# Mutating a minibinder against a Pseudomonas DUF7673 protein

The target was a DUF7673 domain-containing protein from Pseudomonas.

Target sequence: MTFSRLKSDDFLGAGCGEVSAGVDDNMTWALRTLIITAIEEGPHSEAAACFLLAWYDADTHGGFSLQQLWSMDDKLLSAVRLVFHWLGERKVRPEDLGLELAFKIIGRRQTP

Starting binder: KKSHKDKKKLEKELEELVEALEEAIEEAIKENDSDFIWMLLKLAAKFEGDEELQEKVIDMIEELLERRRRARQ

Folding the sequences together gives this model.
């Protein structure tokens, strides 16, 4: 790594200590997997984006078709299962997790 | 709100951050590192309320993604 002033540990774990007690490592992994897949152009990006945007703002972006699960690989399916389960237990929005910017980028890149 | 000295110091620190981000983007293109894109998203989230800086980070991410697309062809 050539950017010693911007260490990954400082960005991923630094800050106010135990602020995110409700978000564990598995949920962090799942969110990252979905967000990165949706932002990067690839065979699964549309399905990942549709899932996330249905959570963020279904009124604007529409709902998520369950048949889109069939276009996802095993890794993406595992991330969807974790997030879907977690959302069933808690009323949490992307903005509550500090992720609204990522979801705005995803929405801007979604094709009409 | 802040003195001229404080504003000038903040501007210098911001310029250094932008320069470091540009260097990291060039390395991420070379390394094809999704971890770096994730770090940029988390960094941008820390600038909550600063729309101008957030838009700069969005532009950097979009440019990185476009360069990666061109490299894949």
């Amino acid at each position: 790594m050539t950017f010693s002033r911007l260490k990954s540990d400082d960005f991923l774990g630094a800050g106010c200590g135990e602020v995110s007690a409700g978000v564990d490592d598995n949920m962090t992994w799942a969110l990252r997997t979905l967000i990165i897949t949706a932002i990067e152009e690839g065979p699964h990006s549309e399905a990942a984006a549709c899932f996330l945007l249905a959570w963020y703002d279904a009124d604007t972006h529409g709902g998520f078709s369950l048949q889109q699960l069939w276009s996802m690989d095993d890794k993406l399916l595992s991330a969807v299962r974790l997030v879907f389960h977690w959302l069933g237990e808690r009323k949490v929005r992307p903005e509550d997790l500090g992720l609204e910017l990522a979801f705005k980028i995803i929405g801007r890149r979604q094709t009409p | 709100k802040k003195s001229h000295k404080d504003k000038k110091k903040l501007e210098k620190e911001l310029e250094e951050l932008v320069e470091a981000l540009e260097e990291a983007i060039e390395e991420a293109i070379k390394e094809n590192d999704s971890d770096f894109i994730w770090m940029l998203l988390k960094l941008a989230a820390k600038f909550e309320g600063d729309e101008e800086l957030q838009e700069k980070v969005i532009d950097m991410i979009e440019e990185l993604l476009e360069r990666r697309r061109r490299a894949r062809q």

All structures and binding effects described here were predicted by computation, and none was measured.

## G49K

G49 sat in a binder loop and had no contacts to assign, because the starting design could not be placed reliably on the target. With G49K, predicted binding went up sharply, and this variant became the reference. The binder now had a defined pose, yet K49 made no lasting contact. Glycine is unusually flexible, so replacing it may have steadied the loop between helices 2 and 3.

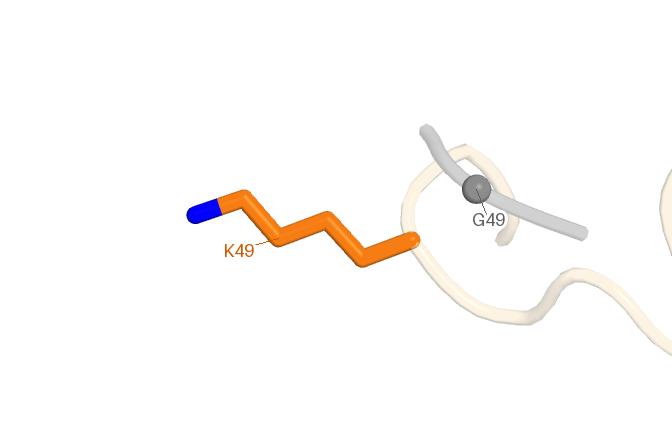
G49K, with the old binder laid onto the new pose, the old residue in gray and the new in orange; target residues, blue elsewhere, are too distant to appear. The close-ups each come from a single predicted structure, whose polar contacts are dashed; a bond that most other predictions lack is treated as absent in the text.

## I58V

I58, in binder helix 3, packed against target L101, K104, I105 and R108. With I58V in place, the binder was predicted to underperform the reference badly. No reliable pose remained. Valine is only one carbon smaller, which suggests that this patch needed to be filled snugly.

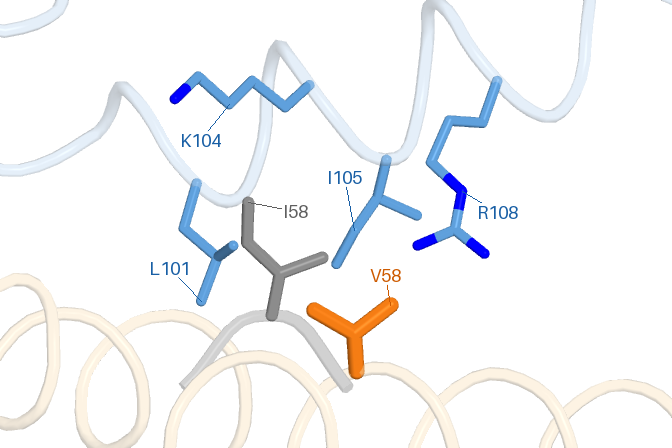
I58V with target L101, K104, I105 and R108.

## D33K

D33, in binder helix 2, only grazed target E40. The computed outcome for D33K, relative to the reference, was a large loss. The variant had no settled pose, although lysine might seem a better neighbor for glutamate. The contacts did not explain this; perhaps aspartate stabilized the start of its own helix.

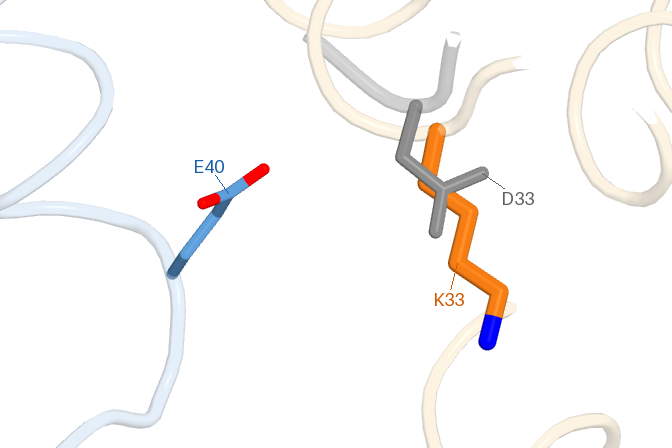
D33K laid onto the earlier design's pose, beside target E40.

## E48V

Binder loop residue E48 lay against target G98, E100 and L101 and hydrogen-bonded to the backbone of L99 and E100, despite E100's matching charge. The E48V variant's predicted affinity sank far below the reference. It no longer docked convincingly, plausibly because a valine side chain cannot accept hydrogen bonds.

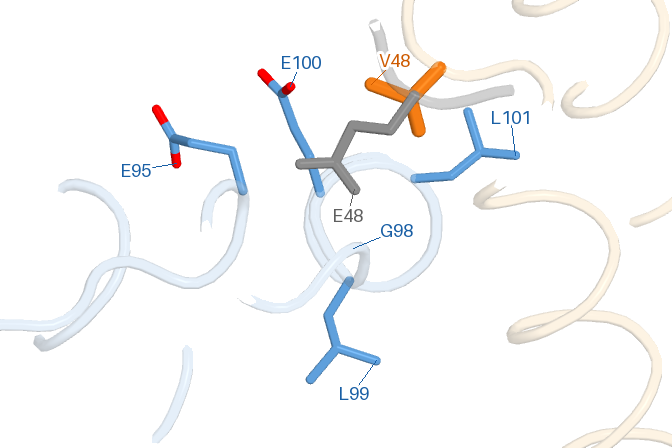
E48V with target E95 and G98 through L101.

## I37Q and L43I

In binder helix 2, I37 rested on target I36, I39 and E40, while L43 just brushed target F11. With I37Q and L43I, modelled binding went down steeply. No dependable pose emerged. A polar glutamine facing target isoleucines was the likelier culprit, but neither mutation was tested alone.

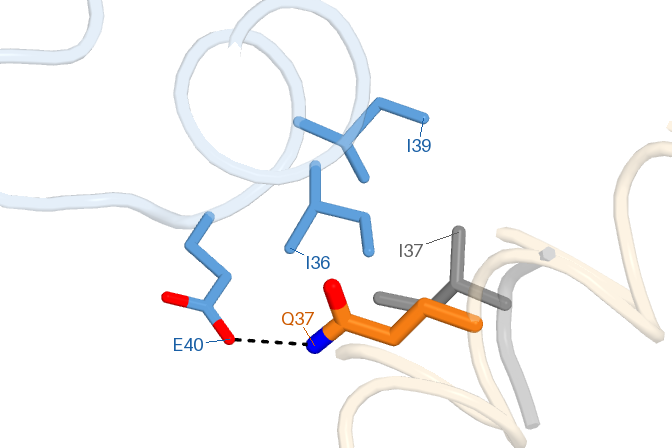
I37Q with target I36, I39 and E40.

## L17D and E48L

L17, in binder helix 1, had no stable target contact, whereas E48 held the target backbone at L99 and E100. Carrying L17D and E48L, the binder was predicted to fall far short of the reference. Its placement became uncertain. Leucine, like valine, could not replace the glutamate's hydrogen bonds, and aspartate at 17 may also have disturbed the binder's fold.

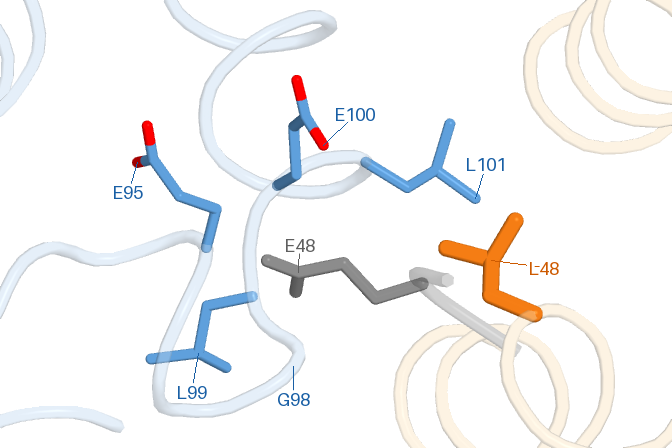
E48L with target E95 and G98 through L101.

## E55D and I58V

In binder helix 3, E55 formed a salt bridge with target R108, and I58 covered the patch around target L101 and I105. Shortening both, with E55D and I58V, gave a heavy predicted loss against the reference. There was no clear pose. I58V had done as much alone, so this showed only that E55D did not rescue it.

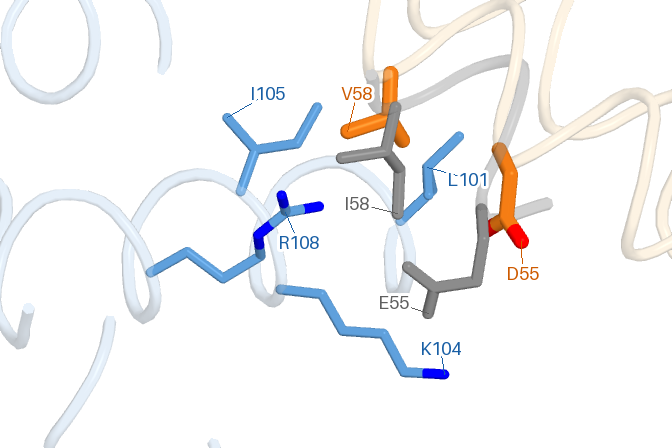
I58V and E55D with target L101, K104, I105 and R108.

## A20H and A24I

Both alanines sat in binder helix 1, in faint contact with target L6. With A20H and A24I, expected affinity dropped far below the reference. H20 reached target M1, and I24 met target F3 and L6. The pose shifted, bringing binder L10 and E13 onto the target's F11 and L12 stretch, while E48 lost its hold on target G98 and E100. The added bulk seemingly traded a valuable anchor for less useful contacts.

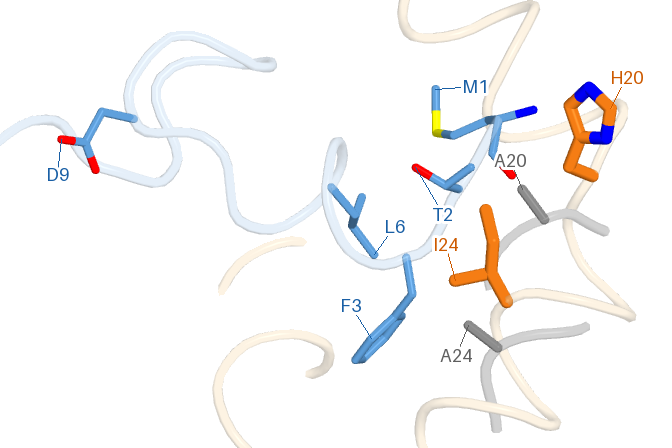
A24I and A20H with target M1, T2, F3, L6 and D9.

## E13K and I29R

Neither E13 nor I29, both in binder helix 1, touched the target consistently. With E13K and I29R, predicted binding went up, and both were carried into the new reference. The new side chains also lacked steady contacts, but binder L41 now packed against target F11. The benefit was probably indirect, perhaps through better charge balance on an acidic helix, and could not be assigned to either mutation.

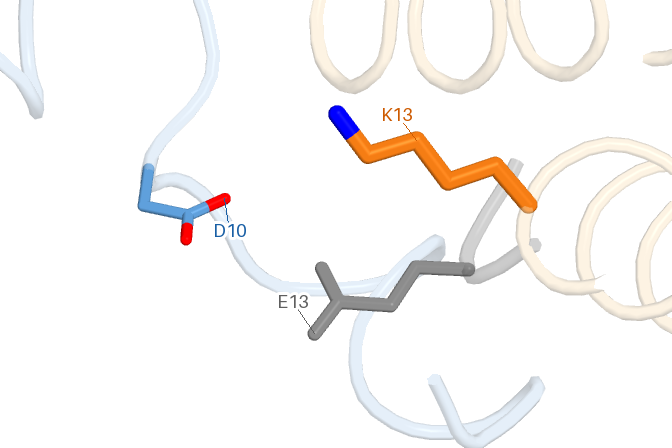
E13K with target D10.

## E27D and L65I

E27, in binder helix 1, leaned on target F3, and L65, in helix 3, skimmed target I39 and R109. With E27D and L65I in place, the binder underperformed the reference in the prediction. Neither new residue kept a contact, and the binder moved. Its L14 met target L101 and its E22 met I105 and R108, while I37 left target E40 and L41 left F11 and I39. Loosening helix 2 probably cost more than helix 1 gained.

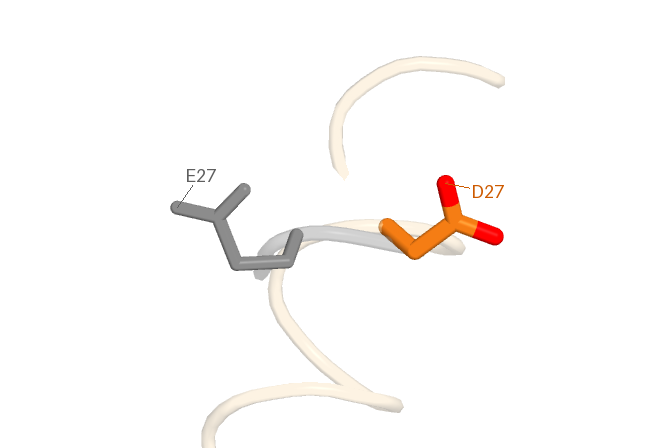
E27D, with the old binder laid onto the new pose and no target residue near enough to draw.

## E27P and E55V

Binder E27 still lay against target F3, and E55 now made only glancing contact with target R108. The modelled result of E27P with E55V was a large loss relative to the reference. The binder had no trustworthy pose. Proline could have disrupted helix 1, and valine removed a charge complementary to R108, so either may have contributed.

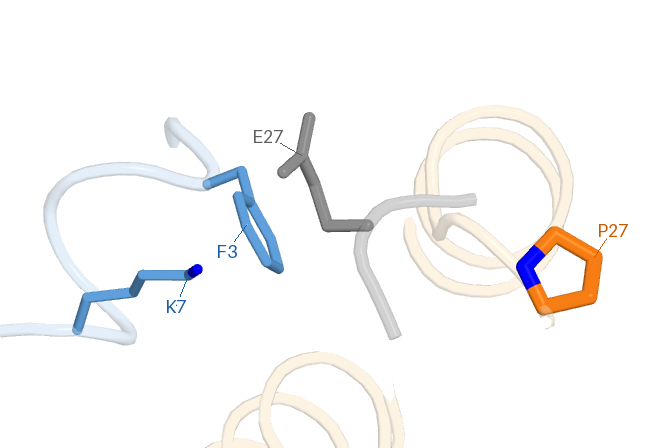
E27P laid onto the earlier design's pose, with target F3 and K7.

## W38F and K49P

W38, in binder helix 2, nestled among target F11, R32, I35 and I36, while loop residue K49 had no regular partner. For W38F with K49P, computed affinity fell far beneath the reference. Reliable docking was lost. The smaller ring may have underfilled the tryptophan's site, or proline may have forced the loop into an unsuitable shape.

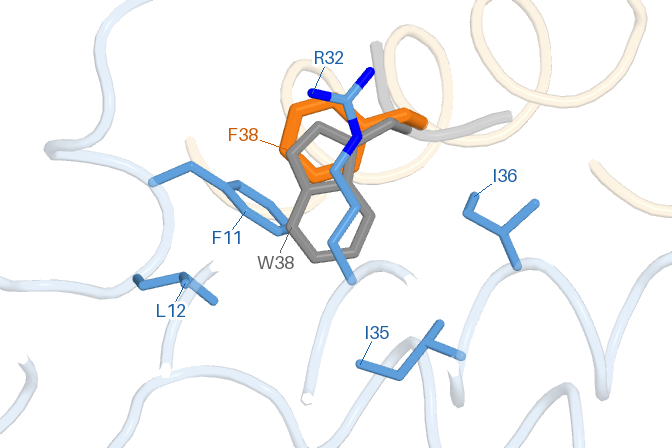
W38F with target F11, L12, R32, I35 and I36.

## M39R and E62L

M39, in binder helix 2, contacted target F3, and E62, in helix 3, formed a salt bridge with target R108. Predicted binding rose with M39R and E62L, making this variant the reference. L62 packed against target R108 and R109, R39 had no steady contact, and binder E27 also let go of F3. Leucine may have suited the arginines' nonpolar stems, though its effect was not isolated. Contact with F3 appeared dispensable.

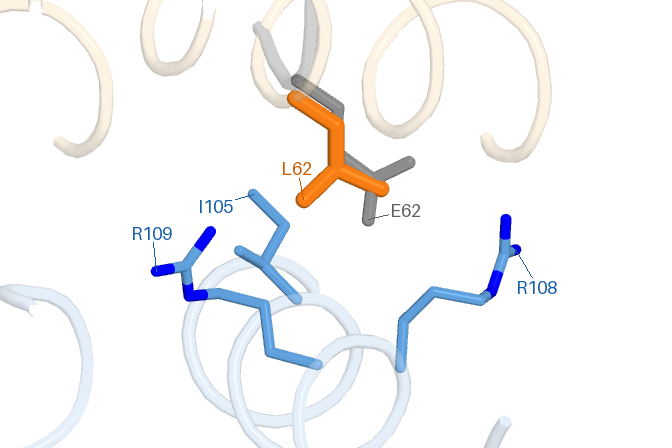
E62L with target I105, R108 and R109.

## E48R and L62F

Binder E48 sat against target G98, E100 and L101, bonded to the E100 backbone, while L62 lay on target R108 and R109. With E48R and L62F, the binder was predicted to trail the reference by a wide margin. In a shifted pose, R48 bonded to the backbone of target E95, and F62 contacted I105 and R109. Arginine donates hydrogen bonds where glutamate accepts them, so it probably could not keep the original anchor. The bulkier phenylalanine may also have hurt.

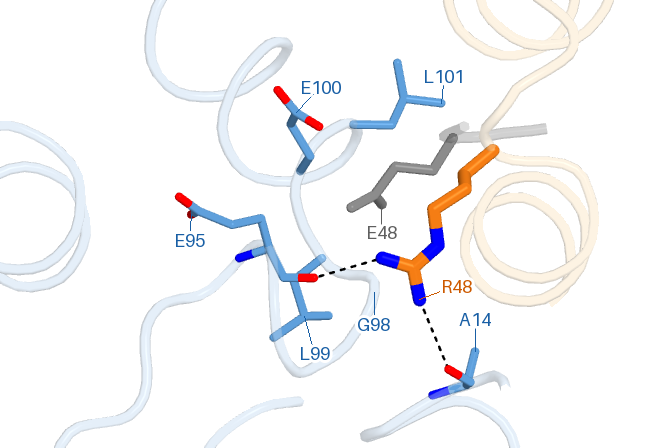
E48R with target A14, E95 and G98 through L101.

## E48K and I61L

Binder E48 gripped the target's E100 backbone, and I61, in helix 3, touched target I105. Against the reference, E48K with I61L came out as a large predicted loss. L61 kept the I105 contact and binder L65 gained target I39, but K48 bonded to the backbone of target G15 instead. This again suggested that glutamate's hydrogen bonding outweighed repulsion from E100, although I61L could have shared the blame.

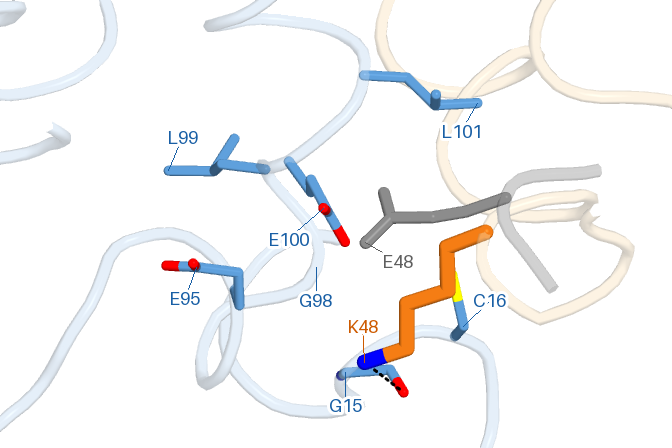
E48K with target G15, C16, E95 and G98 through L101.

## D33V

Binder D33 had only marginal contact with target E40. The D33V variant's expected affinity sank far below the reference. V33 packed against E40, and the pose shifted: binder L65 gained target I39 and R109, while L41, K42 and A45 all lost target F11. Since lysine had also fared poorly here, aspartate may have helped hold helix 2 in position.

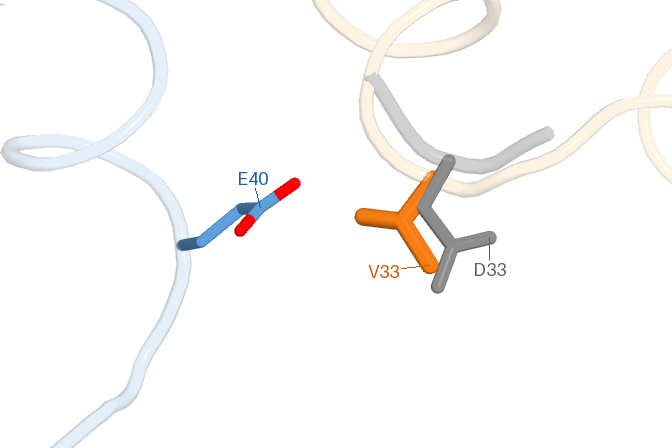
D33V with target E40.

## The resulting design

The best design combined E13K, I29R, M39R, G49K and E62L. It had a confidently modelled interface and was predicted to bind far better than the start.

Final binder: KKSHKDKKKLEKKLEELVEALEEAIEEARKENDSDFIWRLLKLAAKFEKDEELQEKVIDMILELLERRRRARQ

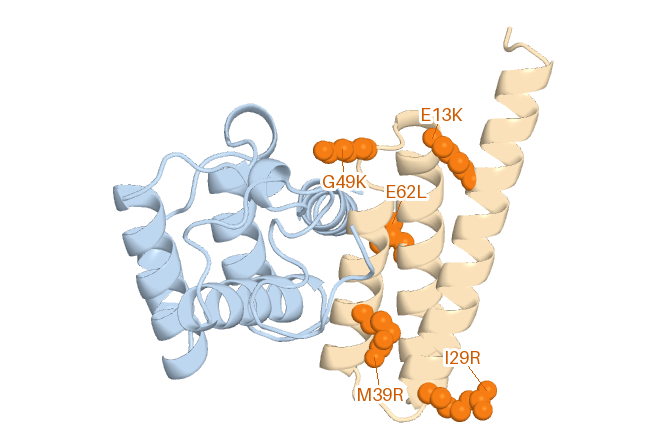
The final complex, with the target pale blue, the binder pale orange and side chains that differ from the start as orange spheres.

## What this target wants from a binder

The predictions favored an interface built on binder helices 2 and 3. On helix 2, large hydrophobic residues at 37, 38 and 41 covered target F11, I35, I36 and I39, with S34 and D35 as polar partners for target R32. On helix 3, aliphatic residues at 57, 58, 61 and 62 lined target L101, I105 and the neighboring arginines, while acidic E55 and D59 paired with R108. In the loop between them, the predictions preferred glutamate at 48 to bond to the target backbone, and lysine over glycine at 49.

They argued against trimming I58, replacing E48 or D33 merely because a target acid lay nearby, and enlarging positions 20 and 24 together. New contacts did not pay off when they came at the expense of the E48 anchor or of helix 2's packing against target F11.